# Side-chain replacements in a minibinder against a putative bacterial nucleotidyltransferase

Our target is a putative bacterial nucleotidyltransferase: MTRDLLDLSSLRKAVASLERALNFAQVRLANNNISLDEKEVIQAGVIQNFEFTYELCWKFMKRWLELNLMPGLLDGATRKELFRHAVEQKLISDFSIWVKYHELRNTTSHTYNREVADEIYGMSKVFLEDALYLLKSLEVRND

We start from this 76-residue minibinder: SKEFLADLYFALAFAGKQAGNVFSEDLNKMIKKLKKLQQSEEIKQMFEDIKKTAKGPEDYFEKMMDASEYIFKLVQ

Predicted structure:
């Protein structure tokens, strides 16, 4: 293989950070004695990890696609166009859920409230699974 | 603000020592100390500087990781 390899260290660290935040949240939020303040702290940590990891996920999709298909392929492309290419190349498995992750990320940029926080937290375990799928897909291609 | 508080909460969760299976009054003690840090203009400025100077998402993530370890040391 003569393809350029991607340095996945930042994505790997972000996925690991999200996983740790979700594991901590899962354990702590199951405790009936948790205060509202503690719940808000824990959810904020998960949400910010979601934001970091989402941003790195699509950036690494784009980098891989441009290195392996053609430079500039995605210049001016929408996020939906990016995800369509990523599904076609089997970097990710589900176009619609990645569009949902994009919509959730956009919501945090414009409006932040408890309902939005609860929605992102509720989706974060599913998102972790999809981020791990992407990471593994990219790691296999570096082999 | 909510953004600064979210940055502090991220720092606590990210540092790893209290993430996952950590229970008990130690977390409550750390949250109390973290709320006192919410009053620190120095720490608020640190997070604002990271956001203003980061050169893309990887650099931002790495700088936030470093800040998180610093905050964790302050609240232990």
């Amino acid at each position: 293989m003569t393809r350029d390899l991607l340095d996945l260290s930042s994505l790997r660290k972000a996925v690991a950070s999200l996983e740790r935040a979700l594991n901590f949240a899962q354990v702590r939020l199951a405790n009936n004695n948790i205060s509202l303040d503690e719940k808000e702290v824990i959810q904020a940590g998960v949400i910010q990890n979601f934001e970091f990891t989402y941003e790195l996920c699509w950036k690494f999709m784009k980098r891989w696609l441009e290195l392996n298909l053609m430079p500039g392929l995605l210049d001016g492309a929408t996020r939906k166009e990016l995800f369509r290419h990523a599904v076609e190349q089997k970097l990710i498995s589900d176009f619609s859920i990645w569009v949902k992750y994009h919509e959730l990320r956009n919501t945090t940029s414009h409006t932040y409230n408890r309902e939005v926080a609860d929605e992102i937290y509720g989706m974060s375990k599913v998102f972790l699974e999809d981020a791990l799928y992407l990471l593994k897909s990219l790691e296999v291609r570096n082999d | 603000s909510k953004e600064f508080l979210a940055d502090l909460y991220f720092a606590l969760a990210f540092a790893g020592k209290q993430a996952g299976n950590v229970f008990s009054e130690d977390l409550n003690k750390m949250i109390k100390k973290l709320k006192k840090l919410q009053q620190s203009e120095e720490i608020k400025q640190m997070f604002e500087d990271i956001k203003k100077t980061a050169k893309g998402p990887e650099d931002y993530f790495e700088k936030m990781m470093d800040a998180s370890e610093y905050i964790f040391k302050l609240v232990q």

Let's get our bearings on the site, which is largely helical. The binder's first and second helices meet the target around Val41, while its fourth lies across target Phe52 and Leu56. Charged target residues, including Lys13, Asp37 and Arg63, border these hydrophobic patches.

All the structures and binding outcomes here come from computation, and none has been measured. Each variant makes one replacement in the running best, and we compare it with that design.

## Phe14 to Ile

We begin in the binder's first helix, where Phe14 rests against target Ser17. Replacing it with Ile is predicted to leave binding about the same. Ile only grazes target Ser17 and Asn49, which suggests that the ring's contact with this polar surface is dispensable. We keep the starting design.

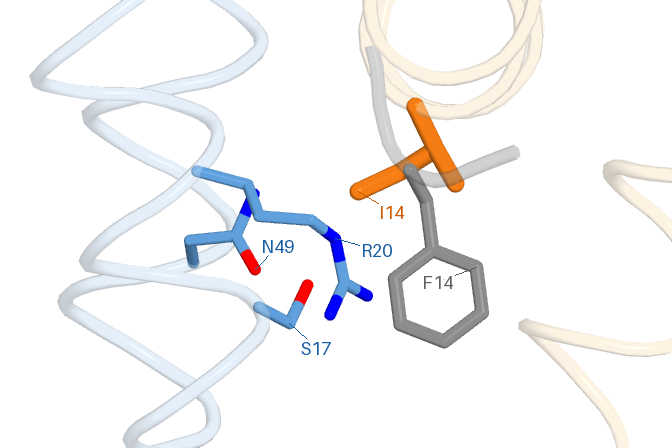
Binder Phe14 to Ile, with the old side chain in gray, the new one in orange, and target Ser17, Arg20 and Asn49 in blue. These views use one predicted model apiece and draw its polar contacts as dashes; some don't hold up in repeat predictions, and the text doesn't count them.

## Tyr9 to Asn

In the same helix, Tyr9 lies against target Val41 and Ala44. With Asn here, predicted binding hardly moves. The smaller amide still reaches Val41 but loses Ala44, so the full ring seems unnecessary. The running best stands.

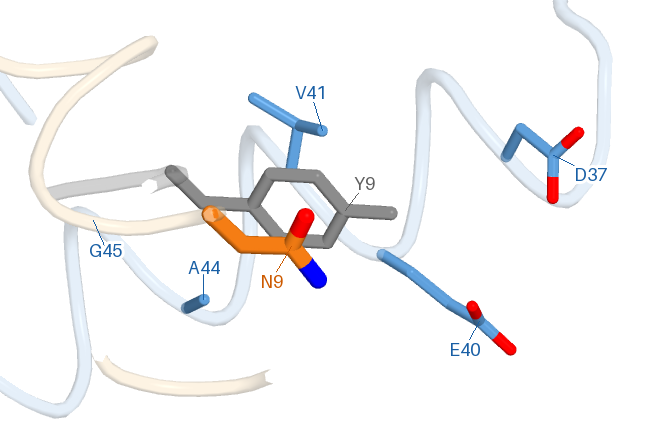
Binder Tyr9 to Asn, near target Asp37, Val41 and Ala44.

## Phe14 to Val

Back at Phe14, beside target Ser17, we now try Val. This is predicted to improve binding, and the variant becomes the running best. Val brushes target Ser17 and Asn49, just as Ile does. Less bulk may suit this spot, but the contacts don't explain why Val outdoes Ile.

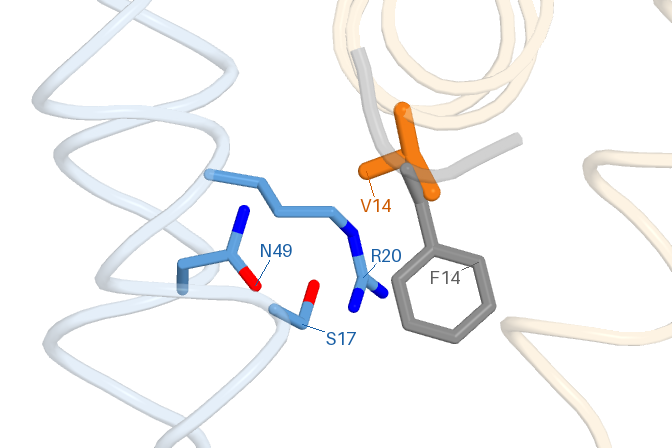
Binder Phe14 to Val, near target Ser17, Arg20 and Asn49.

## Tyr9 to Lys

Binder Tyr9 now touches target Glu40, Val41 and Ala44. What happens with Lys? The prediction is impaired binding, so Tyr stays. Lys keeps the Val41 and Ala44 contacts and forms a salt bridge with Glu40. Since neutral Asn is tolerated, the cost may lie in stripping water from a charge beside a hydrophobic patch.

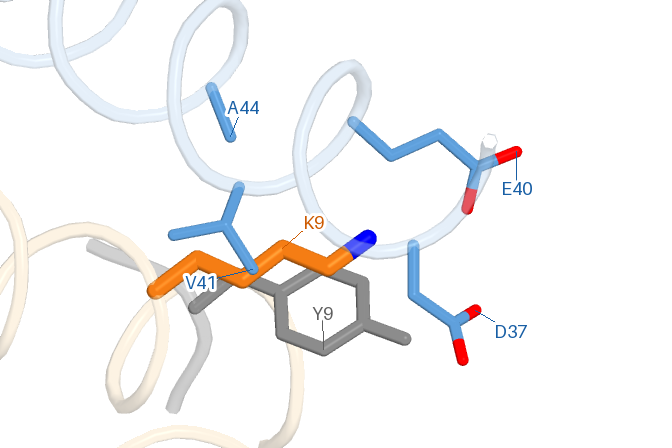
Binder Tyr9 to Lys, beside target Glu40, Val41 and Ala44.

## Ala13 to Gly

Ala13, in the first helix, makes only glancing contact with target Val41 and Gly45. Trimming it to Gly has no clear effect on predicted binding, and we keep Ala. Those contacts remain faint. Elsewhere, binder Phe61 gains target Ser17 while binder Asp7 loses its hydrogen bond to target Gln48, changes that may offset each other.

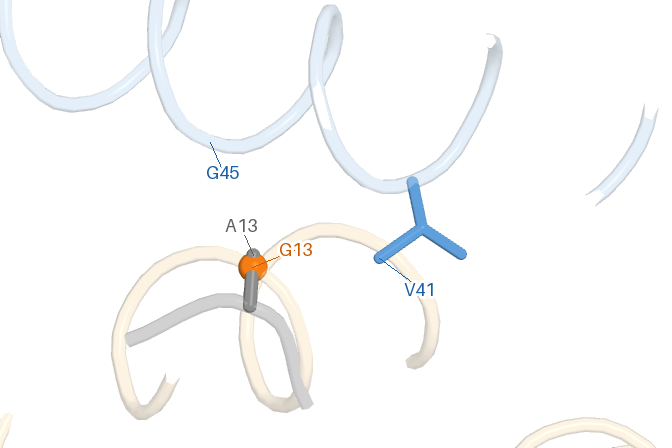
Binder Ala13 to Gly, opposite target Val41 and Gly45.

## Phe10 to Lys

Next, Lys replaces first-helix Phe10, whose ring leans on target Gln48 and Phe52. This is predicted to impair binding, and we set it aside.

Lys meets target Ala44 and Gln48 and pairs with Glu51, but leaves Phe52. Binder Tyr9 gains a hydrogen bond to target Asp37, while binder Asp7, Phe61 and Glu62 lose their links to target Gln48, Leu56 and Lys13, respectively. In this background, the losses apparently outweigh the gains.

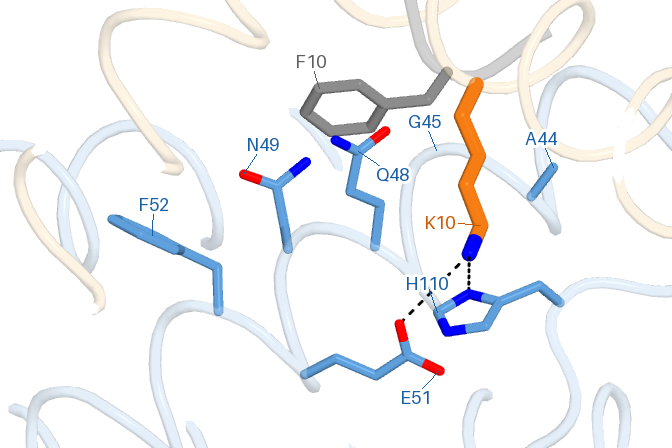
Binder Phe10 to Lys, among target Ala44, Gln48, Glu51 and Phe52.

## Lys17 to Ala

Lys17, further along the first helix, touches target Arg20, Ala21 and Phe24 and hydrogen-bonds to the Arg20 backbone. Cutting it back to Ala is predicted to improve binding greatly, giving us a new running best.

Ala retains only the Phe24 contact, and binder Phe61 picks up target Ser17. How can touching less help? Plausibly, removing a long, positive side chain next to Arg20 relieves both crowding and charge repulsion.

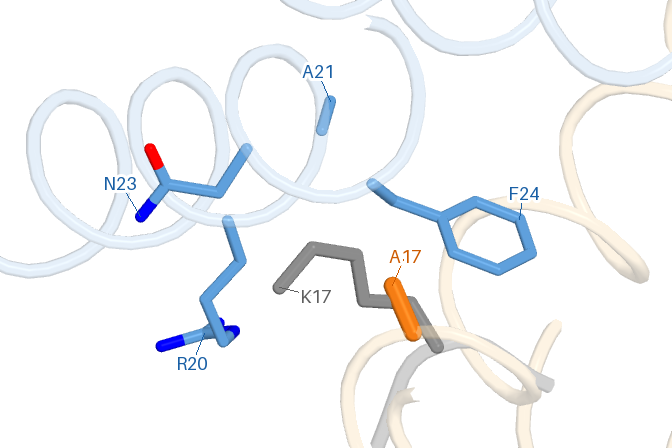
Binder Lys17 to Ala, beside target Arg20, Ala21 and Phe24.

## Phe61 to Thr

Over in the fourth helix, Phe61 nestles among target Lys13, Ala14, Ser17 and Phe52. Thr in its place is predicted to impair binding severely, so Phe remains. The variant cannot be placed reliably on the target, leaving no new contacts to read. A small polar side chain probably cannot fill the space that the ring occupies.

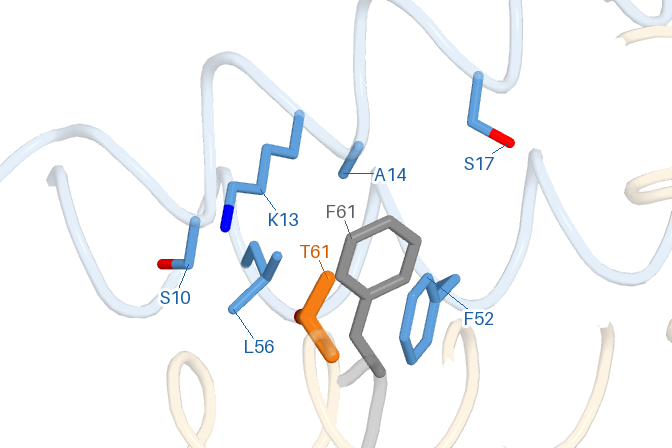
Binder Phe61 to Thr, with target Lys13, Ala14, Ser17 and Phe52.

## Gln18 to Met

Gln18, in the first helix, sits against target Arg20. Met leaves predicted binding essentially unchanged and is not carried forward. It touches the same arginine, so a side chain of similar length may serve here whether or not it is polar.

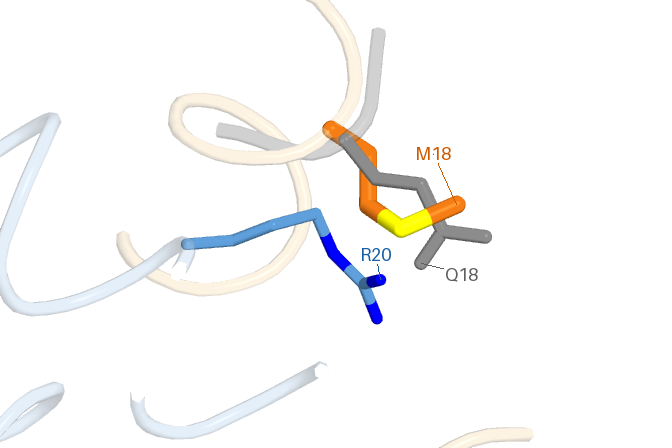
Binder Gln18 to Met, next to target Arg20.

## Phe10 to Lys, with Ala17 present

We return to binder Phe10, still against target Gln48 and Phe52, and put in Lys. The model predicts improved binding, and this becomes the running best.

Lys lies along target Ala44 and Gln48, with no salt bridge. Binder Val14, Asn28 and Pro57 gain contacts with target Gln48, Glu38 and Glu55, respectively, while binder Ala17 loses target Phe24 and binder Phe61 loses target Ser17. Only Lys17 to Ala separates this variant from our earlier Lys10 variant. Perhaps it lets the helix settle in a way that accommodates the new lysine.

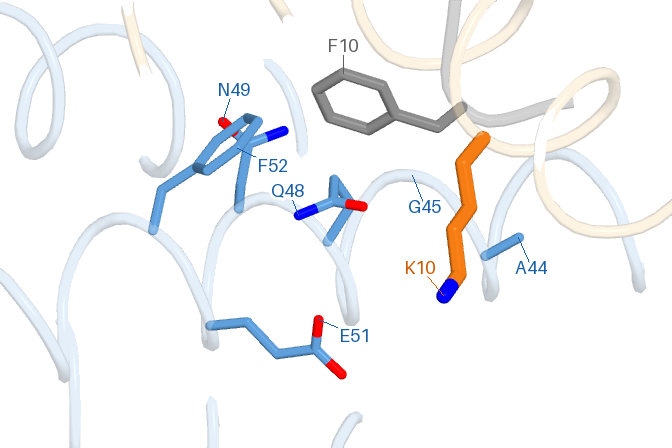
Binder Phe10 to Lys, near target Ala44, Gln48, Glu51 and Phe52.

## Val22 to Leu

Val22, in a binder loop, touches target Phe24. Lengthening it to Leu makes little difference to predicted binding, so Val stays. Leu has no consistent target contact, although binder Ala17 now reaches target Arg20. This loop contact seems to contribute little.

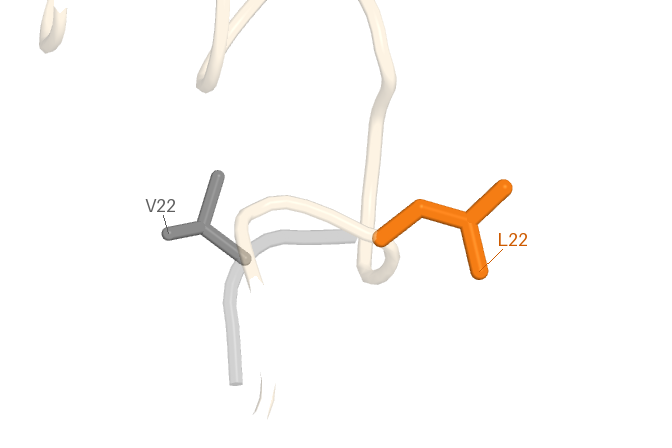
Binder Val22 to Leu, with the old binder overlaid on the new pose and no target residue close enough to draw.

## Leu12 to Pro

Now Pro replaces Leu12, a first-helix residue resting on target Val41. Predicted binding is sharply impaired, and we keep Leu. Pro still touches Val41, but the binder shifts: its Tyr9 loses that valine, and its Lys10 loses target Ala44 and Gln48. Proline lacks the backbone hydrogen-bond donor that a helix uses, so it likely distorts this stretch.

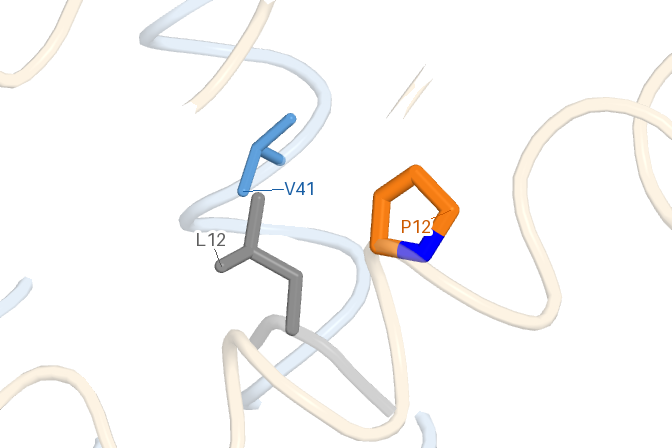
Binder Leu12 to Pro at target Val41, with the old binder overlaid on the new pose.

## Ser24 to Thr

Binder loop residue Ser24 hydrogen-bonds to target Arg28 and Glu38. With Thr, predicted binding holds steady, as does the running best. Thr makes a backbone hydrogen bond with Arg28, and binder Asn28 gains a hydrogen bond to Glu38, so the polar network may simply rearrange.

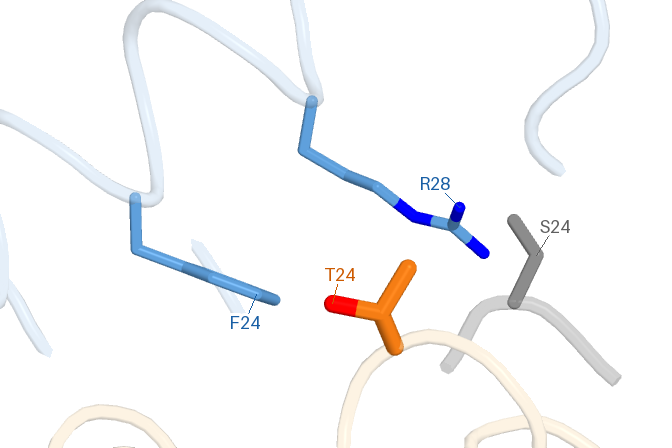
Binder Ser24 to Thr near target Phe24 and Arg28, with the old binder overlaid on the new pose.

## Ala13 to Thr

Binder Ala13 now rests against target Val41. Replacing it with Thr is predicted to impair binding greatly, so we drop the variant. Thr touches target Val41, Ile42 and Gly45 and hydrogen-bonds to the Val41 backbone, but binder Phe61 loses target Leu56. The branched side chain may act as a wedge where the helices approach closely.

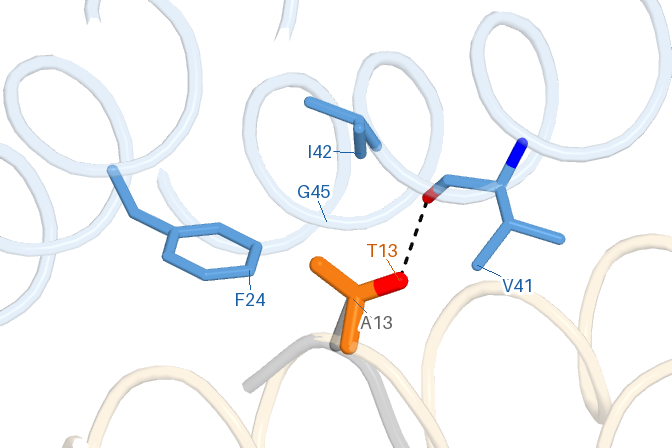
Binder Ala13 to Thr, facing target Val41, Ile42 and Gly45.

## Glu58 to Tyr

Glu58, in the fourth helix, touches target Ser10 and Leu56 and forms a salt bridge with Arg63. Tyr here brings a large predicted impairment, and Glu stays. Tyr keeps Ser10 and hydrogen-bonds to target Lys13, but the bridge disappears. Although binder Lys10 pairs with target Glu51, binder Phe61 loses target Lys13, Ala14 and Leu56. Glu58 probably helps seat that neighboring ring.

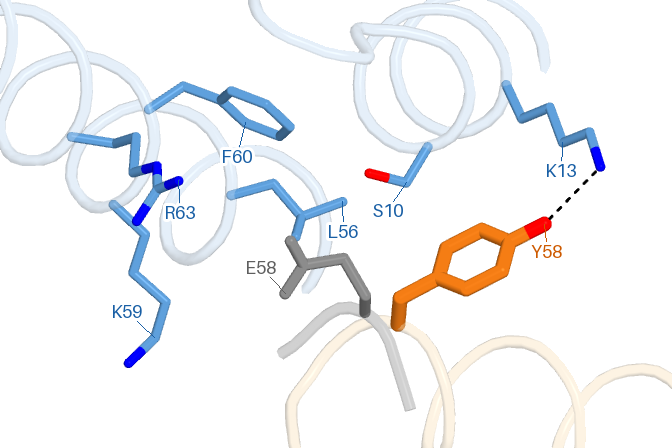
Binder Glu58 to Tyr, among target Ser10, Lys13, Leu56 and Arg63.

## Tyr60 to Lys

Nearby, binder Tyr60 lies against target Phe52. Lys is predicted to impair binding, so we retain Tyr. The lysine scarcely reaches Phe52, and a flexible, charged chain is presumably a poorer cover for that aromatic surface.

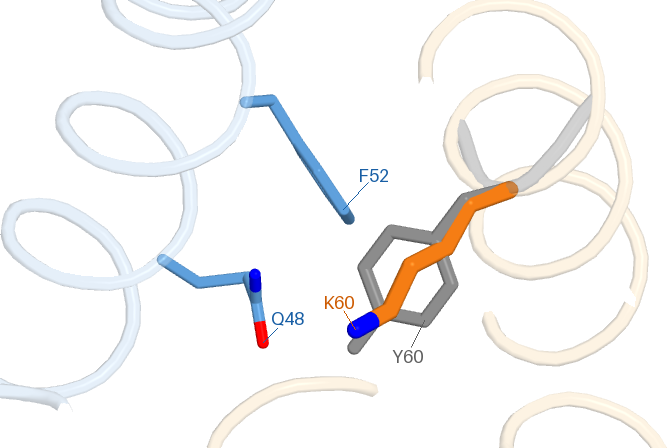
Binder Tyr60 to Lys, near target Gln48 and Phe52.

## Ala13 to Gly, with Lys10 and Ala17 present

We revisit binder Ala13, in contact with target Val41, and substitute Gly. Binding is predicted to improve, making this the running best. Gly only skims target Val41 and Gly45, while binder Lys10 gains a salt bridge with target Glu51.

Removing the methyl group may let the helix settle so that those charges meet. That would fit both the predicted penalty for Thr and the neutral result for Gly when position 10 holds Phe.

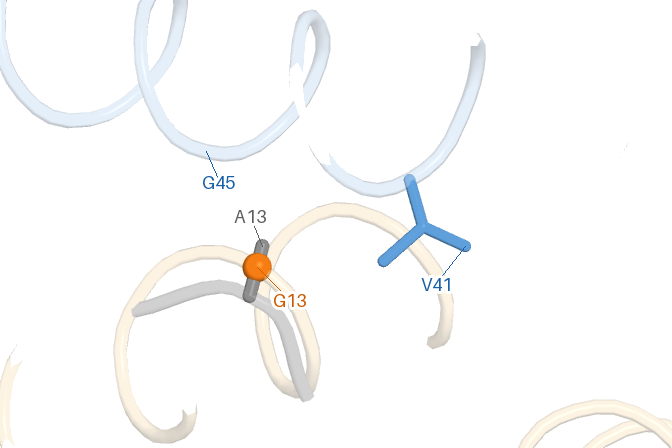
Binder Ala13 to Gly, beside target Val41 and Gly45.

## Lys10, Gly13, Val14 and Ala17 together

That last variant is our best overall: SKEFLADLYKALGVAGAQAGNVFSEDLNKMIKKLKKLQQSEEIKQMFEDIKKTAKGPEDYFEKMMDASEYIFKLVQ

It carries Phe10 to Lys, Ala13 to Gly, Phe14 to Val and Lys17 to Ala. Together they are predicted to improve binding greatly over the start, and the interface is modelled with confidence.

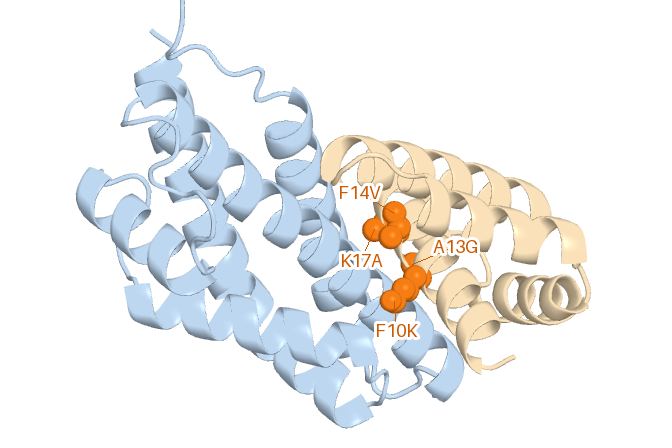
The whole final complex, with the target in pale blue, the binder in pale orange, and side chains that differ from the start as orange spheres.

So what does this target want? On the binder's fourth helix, the predictions favor aromatic rings: Phe61 among target Lys13, Ala14 and Phe52, and Tyr60 against that same Phe52. They also favor keeping binder Glu58 opposite target Arg63.

On the first helix, they favor Leu12 against target Val41, followed by small residues: Gly13 facing target Val41 and Gly45, Val14 beside target Gln48, and Ala17 against target Ala21 and Phe24. Binder Lys10 is favored once Ala17 is present, and reaches target Glu51 in the final model. Binder positions 18, 22 and 24 tolerate the similar-sized replacements tried.

The predictions argue against proline at binder position 12, threonine at 13 or 61, tyrosine at 58, and lysine at 9, 17 or 60. Above all, they favor a close, uncrowded fit between helices, and an added hydrogen bond or salt bridge may not repay disturbing it.